Mutating a minibinder against an SRPBCC domain-containing protein

The target is an SRPBCC domain-containing protein from Verminephrobacter aporrectodeae.

Target sequence: MTKKITTRIQMDAPVNDVWAVLADFANYPSWNPFIVEISGQCTLGASLRIAVILQPPKRQTFEATLLTLVPAQSLAWRGSWKGSTWLFCGLHQFDLRSLPNARTELTHSETFSGLLSAPIFHSIRHDTERGFGAMNAALERHLCASST

Starting binder: DDEEELEELMKKYAELDEAYEDVAEQIDESRGDGDEERKRRLREILEELLEKMLEYIGKIMAVRARMAAQ

Computed backbone of the complex, before any changes:
Amino acid sequence: MTKKITTRIQMDAPVNDVWAVLADFANYPSWNPFIVEISGQCTLGASLRIAVILQPPKRQTFEATLLTLVPAQSLAWRGSWKGSTWLFCGLHQFDLRSLPNARTELTHSETFSGLLSAPIFHSIRHDTERGFGAMNAALERHLCASST
Amino acid sequence: DDEEELEELMKKYAELDEAYEDVAEQIDESRGDGDEERKRRLREILEELLEKMLEYIGKIMAVRARMAAQ
């Protein structure tokens, strides 16, 4: 009963450039149409406050803990509903793989767990998939514009 | 016994969770389907399952609270 959303995109940018954008939390409002704000330090174990837009224009915020920080490879945080991972939480992951010719594959996923995970997952699944796709495309565009 | 009660509640909850997922998948598969009565029945079943799931969550949380207080 794993509830997971996975998207993938290949970008014409080196892995370190992709990483630099993903790790620059303060700059998310300038390019990211889905994760519109992250407050907190990009350090392992940091408490984060994250704002997303699942169904425009509604803005939702939640608390998260940064759990994975491996430069140019992996970034992940776990958010919870009302401080209870037992009721509902999501592990939001970015995994990078360097490709030939200075390109990068991003695997952008979220795994949902907790007692309320089934009803919440199926209520937000399609909006979350749309948000991931929009973010992935915006990241690619941002990297392309920055490199010119 | 609180441990036995919790185990029984979790087992029943897992059955409800599985049924919920099955009905939710059927609803997703019915997008664009013209059979509005079937879609209405599926949504009613989903609501009933959610109500039961919330009831069991309340019972599970109560048992866990009792066990934590010991």

All structures and binding outcomes here are computer predictions, not measurements.

1. What does D17N do in the binder's first helix? It brings a large predicted gain and becomes the best design so far. Asp17 touches the target's Met1 and forms a salt bridge with its Lys3, while Asn17 keeps only the Met1 contact. A neutral amide may suit that nonpolar neighbor better, even at the cost of an ion pair.

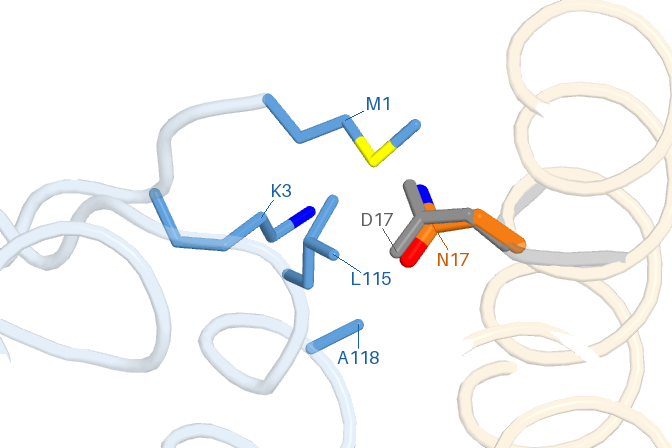
D17N near the target's Met1 and Lys3, with the old side chain gray, the new one orange and target residues blue. In every panel, a dashed line is a polar contact in that particular model; the discussion ignores those that don't recur across predictions.

2. How does Y20W fare in the same helix? This variant is a poorer predicted binder. Tryptophan keeps tyrosine's contacts with the target's Ala118 and Pro119 and reaches His122, but the binder's Leu46 loses His122 and its Arg31 loses a hydrogen bond to the target's His126. The larger ring may disturb its neighbors.

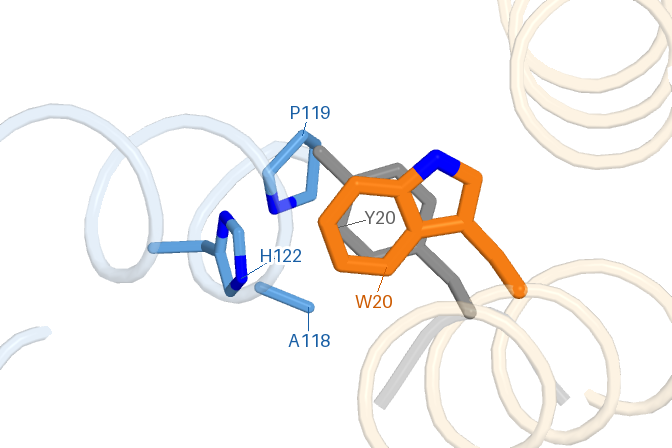
Y20W with the target's Ala118, Pro119 and His122.

3. What comes of E21Q, also in the first helix? A predicted loss follows. Gln21 still touches the target's Ala118, but a hydrogen bond replaces the salt bridge to its Lys3. Unlike at position 17, the charge seems useful here.

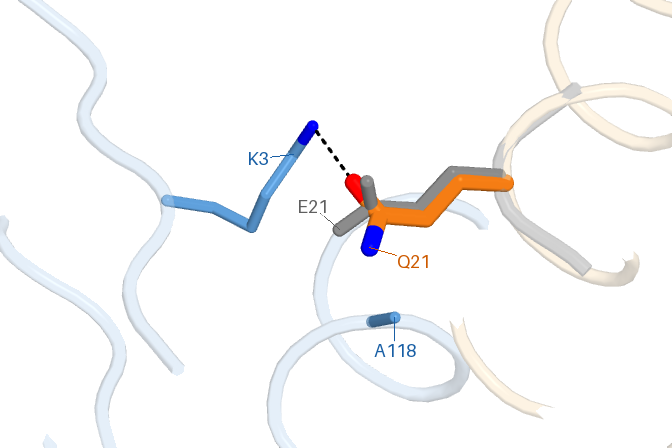
E21Q with the target's Lys3 and Ala118.

4. What about M53F in the second helix? The predicted loss is large. Met53 rests against the target's Pro119, and with phenylalanine no reliable binding arrangement emerges. A rigid ring may not fit where a flexible chain does.

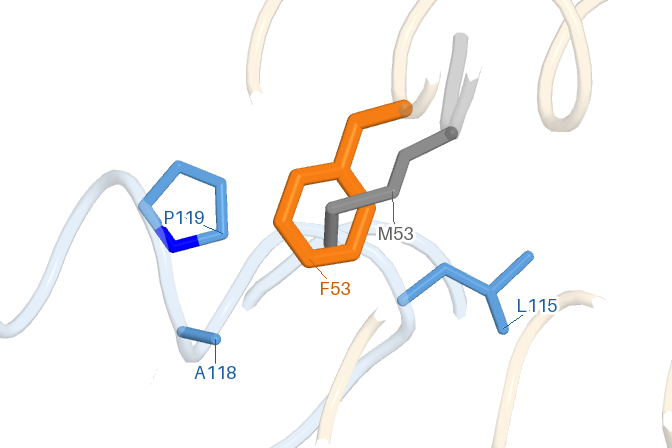
M53F with the target's Leu115, Ala118 and Pro119.

5. How do Y20V and D28V work together? They make a much poorer predicted binder, with no dependable placement on the target. Tyr20 covers the target's Ala118 and Pro119, and Asp28 pairs with its Arg125. Valine is short, uncharged and less suited to helices, so either mutation could be responsible.

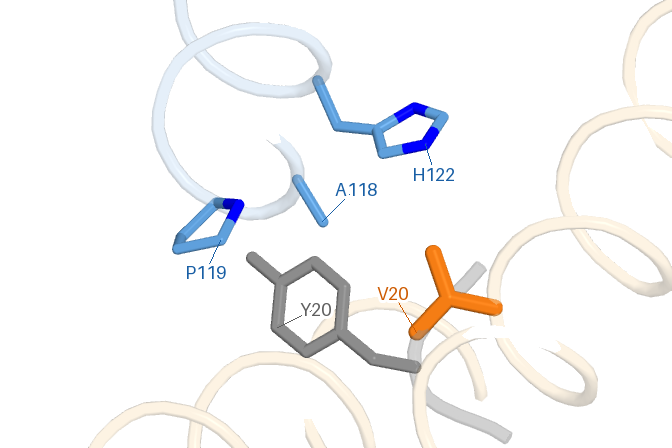
Y20V with the target's Ala118, Pro119 and His122.

6. What happens with A24S and E51S? The pair gives a predicted gain and is carried forward. Ser24 keeps alanine's contact with the target's His122 and adds a hydrogen bond to it. The binder's Tyr20 and Ile27 also meet that histidine, though Glu21 loses its salt bridge. Position 51, in the second helix, has no lasting target contact either way. The hydroxyl at 24 is a plausible cause, but it is not tested alone.

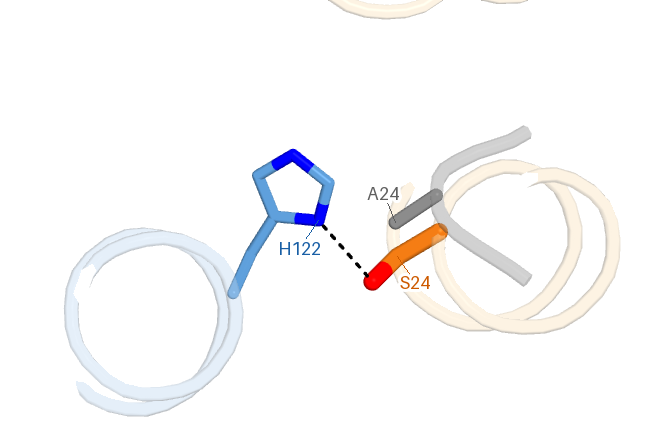
A24S with the target's His122.

7. Where do Y13V and R31H lead? Predicted binding is about unchanged, so neither is kept. Val13 still touches the target's Leu115 but lacks tyrosine's hydrogen bond to its backbone, and His31, in the binder's loop, gives up arginine's contact with the target's His126. New hydrogen bonds from the binder's Asn17 to the target's Ser117 may compensate.

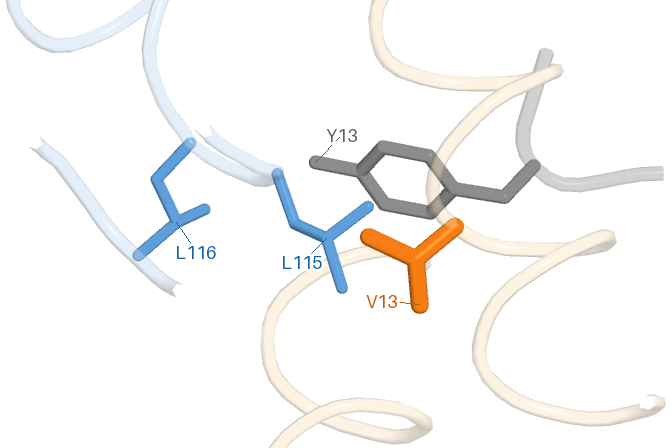
Y13V with the target's Leu115 and Leu116.

8. What is the effect of N17D with D28E? It is a large predicted loss. Asp17 trades asparagine's contact with the target's Met1 for glancing ones nearby. Glu28 keeps the hydrogen bond to the target's His126 but loses the salt bridge to Arg125. The result fits the earlier preference for asparagine at 17, although both mutations may contribute.

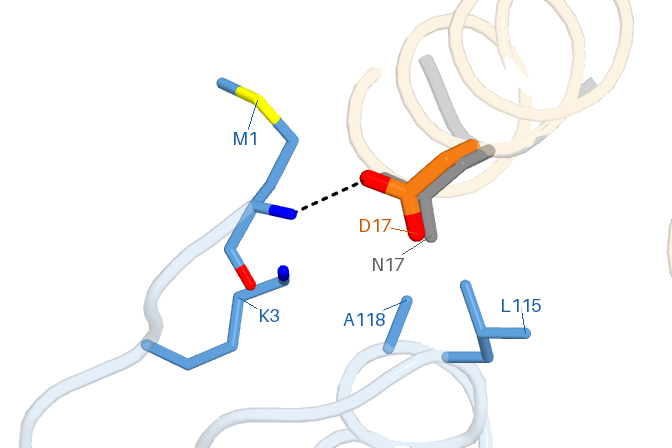
N17D with the target's Met1, Lys3, Leu115 and Ala118.

9. How about D28N with M61A? This is a better predicted binder and becomes the best design so far. Asn28 lies against the target's Arg125 instead of forming a salt bridge, and still hydrogen-bonds to its His126. In the second helix, Ala61 touches the target's Trp86 as methionine does. Less charge or less bulk might help, but the two effects cannot be separated.

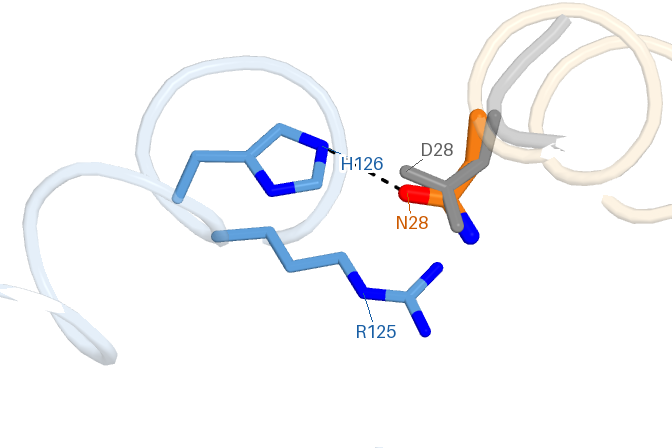
D28N with the target's Arg125 and His126.

10. What follows from A61L and R64L? A large predicted loss results, and the binder's position becomes uncertain. Ala61 and Arg64 both lie against the target's Trp86. Branched leucines may fit that ring less well than a small methyl group and a long, flexible chain, despite their nonpolar character.

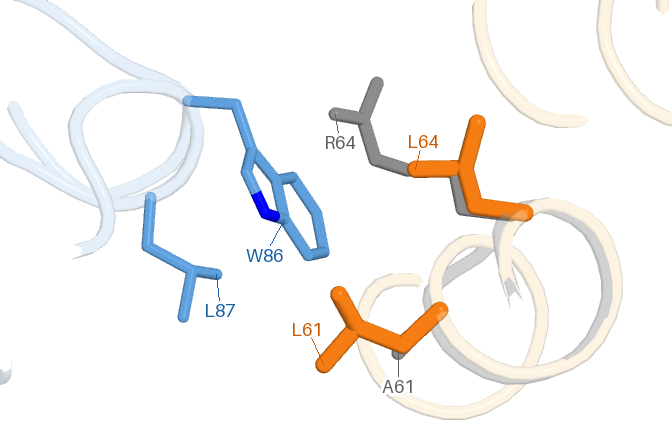
A61L and R64L overlaid on the earlier pose, with the target's Trp86 and Leu87.

11. How does S24Y compare? It is a poorer predicted binder. Tyr24 touches the target's His122 without serine's hydrogen bond. The binder's Tyr20 and Ile27 lose that histidine, and its Glu25 loses a salt bridge to the target's Arg125. Glu21 gains contacts, but the bulky ring seems to crowd out more than it adds.

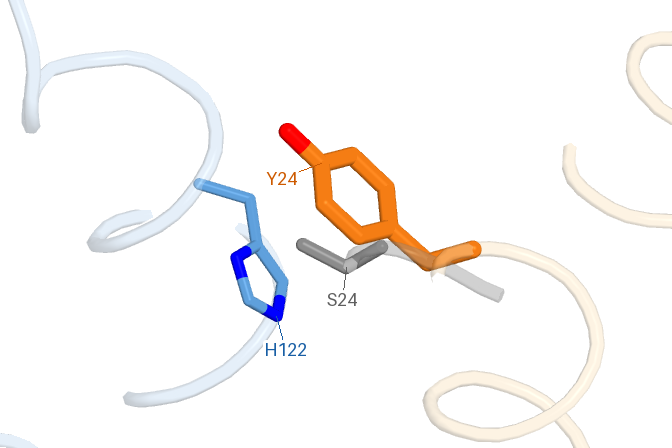
S24Y with the target's His122.

12. What do Y20H and L50K bring? The predicted loss is large, with no convincing complex. Tyr20 and Leu50 meet the target's Pro119 from different helices. A smaller, more polar ring and a charged lysine probably make a poor cover for this nonpolar patch, though their shares are unknown.

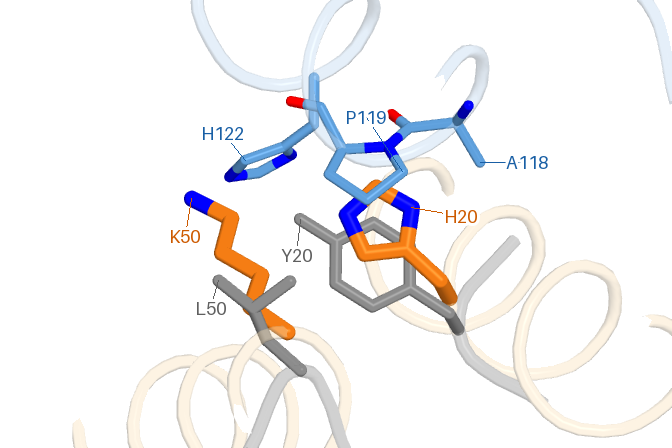
Y20H and L50K overlaid on the earlier pose, with the target's Ala118, Pro119 and His122.

13. And M10R with L50V? This variant is a far poorer predicted binder and has no trustworthy docked position. Met10, in the first helix, touches the target's Leu115, and Leu50 its Pro119. Arginine may put charge against a greasy surface, while valine may fall short of the proline.

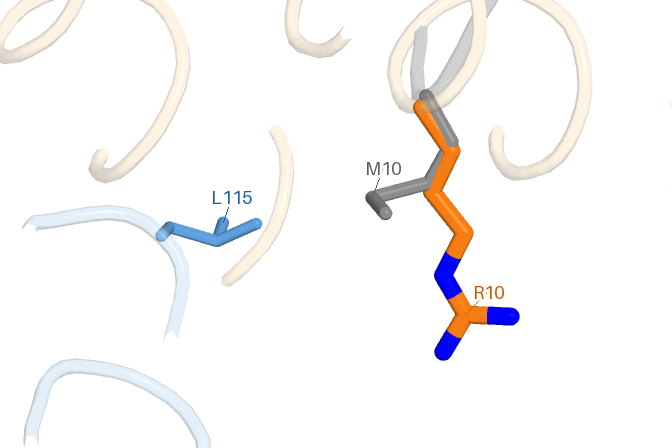
M10R overlaid on the earlier pose, with the target's Leu115.

14. What does R38Y do in the second helix? It causes a large predicted loss, leaving the binding arrangement unresolved. Arg38 has no consistent contact with the target, so the interface does not explain this result. An effect on the binder's own fold is possible.

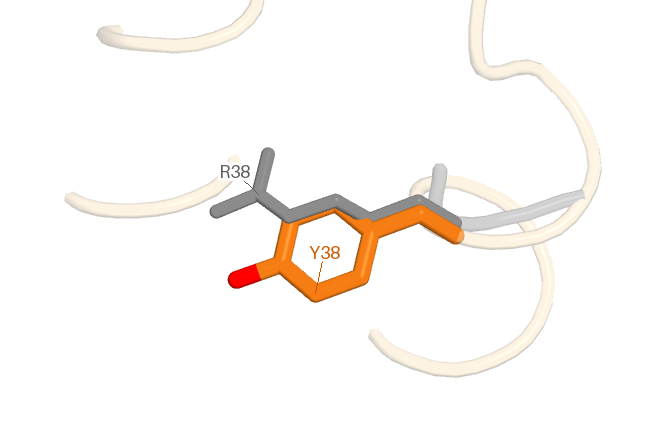
R38Y overlaid on the earlier pose, with no target residue close enough to draw.

15. How do E21L and I27V turn out? Together they give a large predicted loss. Glu21 only grazes the target here, whereas Leu21 sits against its Met1, Lys3 and Ala118. Val27 keeps isoleucine's contact with the target's His122, but the binder's Ile60 loses the target's Trp86. As with E21Q, removing an acid near Lys3 may be costly, though the shorter residue at 27 could also matter.

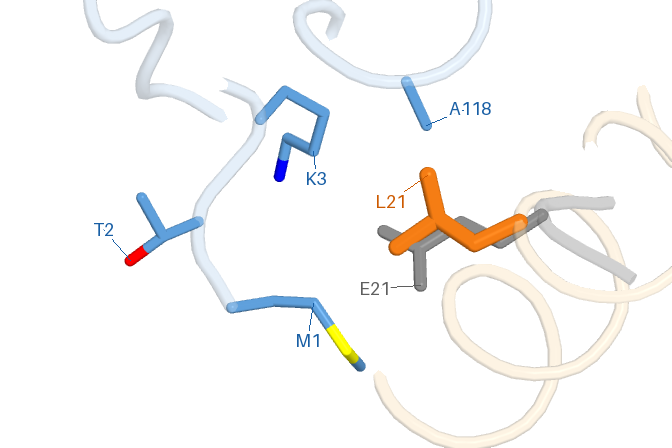
E21L with the target's Met1, Thr2, Lys3 and Ala118.

16. What results from Y13E and I57L? The variant is a much poorer predicted binder, and its placement is unreliable. Tyr13 touches the target's Met1 and Leu115, while Ile57, in the second helix, meets its Leu115 and Leu116. Since valine at 13 is tolerated in variant 7, the trouble may be the new charge or the altered branching at 57.

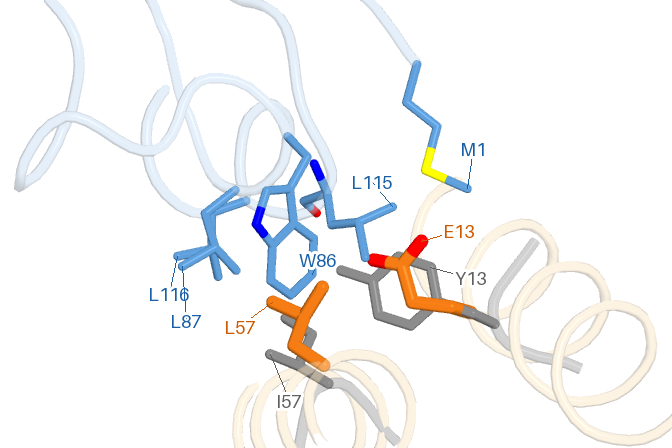
Y13E and I57L overlaid on the earlier pose, with the target's Met1, Leu115 and Leu116.

17. What does E25W change in the first helix? The outcome is a predicted loss. Glu25 forms a salt bridge with the target's Arg125, whereas tryptophan finds no stable contact. Losing the ion pair with nothing in return is the likely reason.

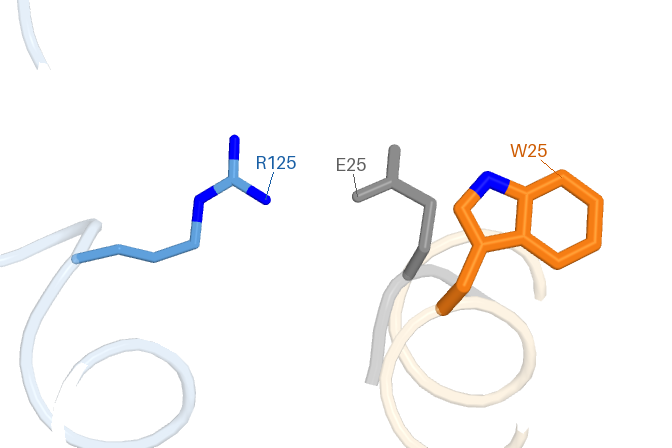
E25W with the target's Arg125.

18. How does N17D fare alongside N28E? It makes a far poorer predicted binder. Asp17 still touches the target's Met1, and Glu28 still hydrogen-bonds to its His126 but leaves Arg125. The binder's Ser24 and Ile27 lose interactions with the target's His122, and Glu25 loses its salt bridge, although Glu21 gains contacts. As in variant 8, this pair of acids seems ill suited to the site.

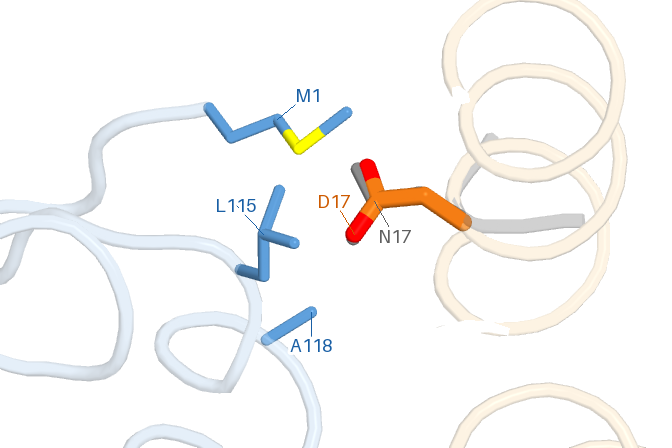
N17D with the target's Met1, Leu115 and Ala118.

The best design overall is variant 9, which carries D17N, A24S, D28N, E51S and M61A and is a far better predicted binder than the start.

Final binder: DDEEELEELMKKYAELNEAYEDVSEQINESRGDGDEERKRRLREILEELLSKMLEYIGKIAAVRARMAAQ

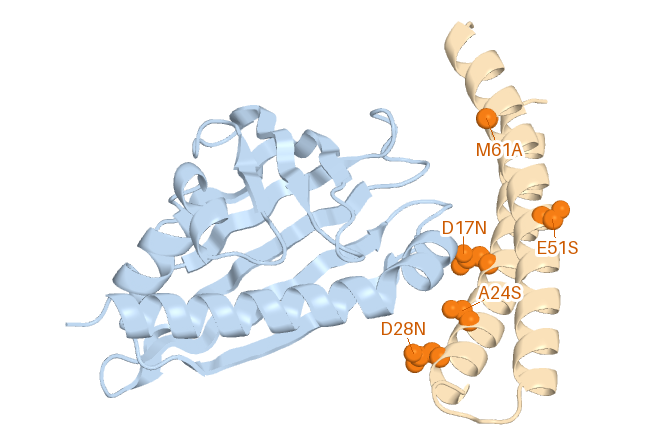
The final complex, with the target pale blue, the binder pale orange and the side chains that differ from the start as orange spheres.

What does this target want from a binder? The predictions favor well-fitted nonpolar cover for its Trp86, Leu115, Leu116, Ala118 and Pro119. The binder supplies this with Met10, Tyr13, Tyr20, Leu50, Met53, Ile57, Ile60, Ala61 and the long chain of Arg64. Around the target's His122, Arg125 and His126, they favor a small hydrogen-bonding Ser24, an acidic Glu25 and a neutral Asn28, supported by the binder's Ile27, Arg31 and Leu46. Near the target's Met1 and Lys3, they prefer asparagine at binder position 17 and glutamate at 21.

The predictions argue against aspartate at 17, larger rings at 20, 24, 25 or 53, and tyrosine at 38, even though that position lies off the interface. They also disfavor new charges against the nonpolar patch, although that evidence, like the support for Ser24, Asn28 and Ala61, rests partly or wholly on paired mutations.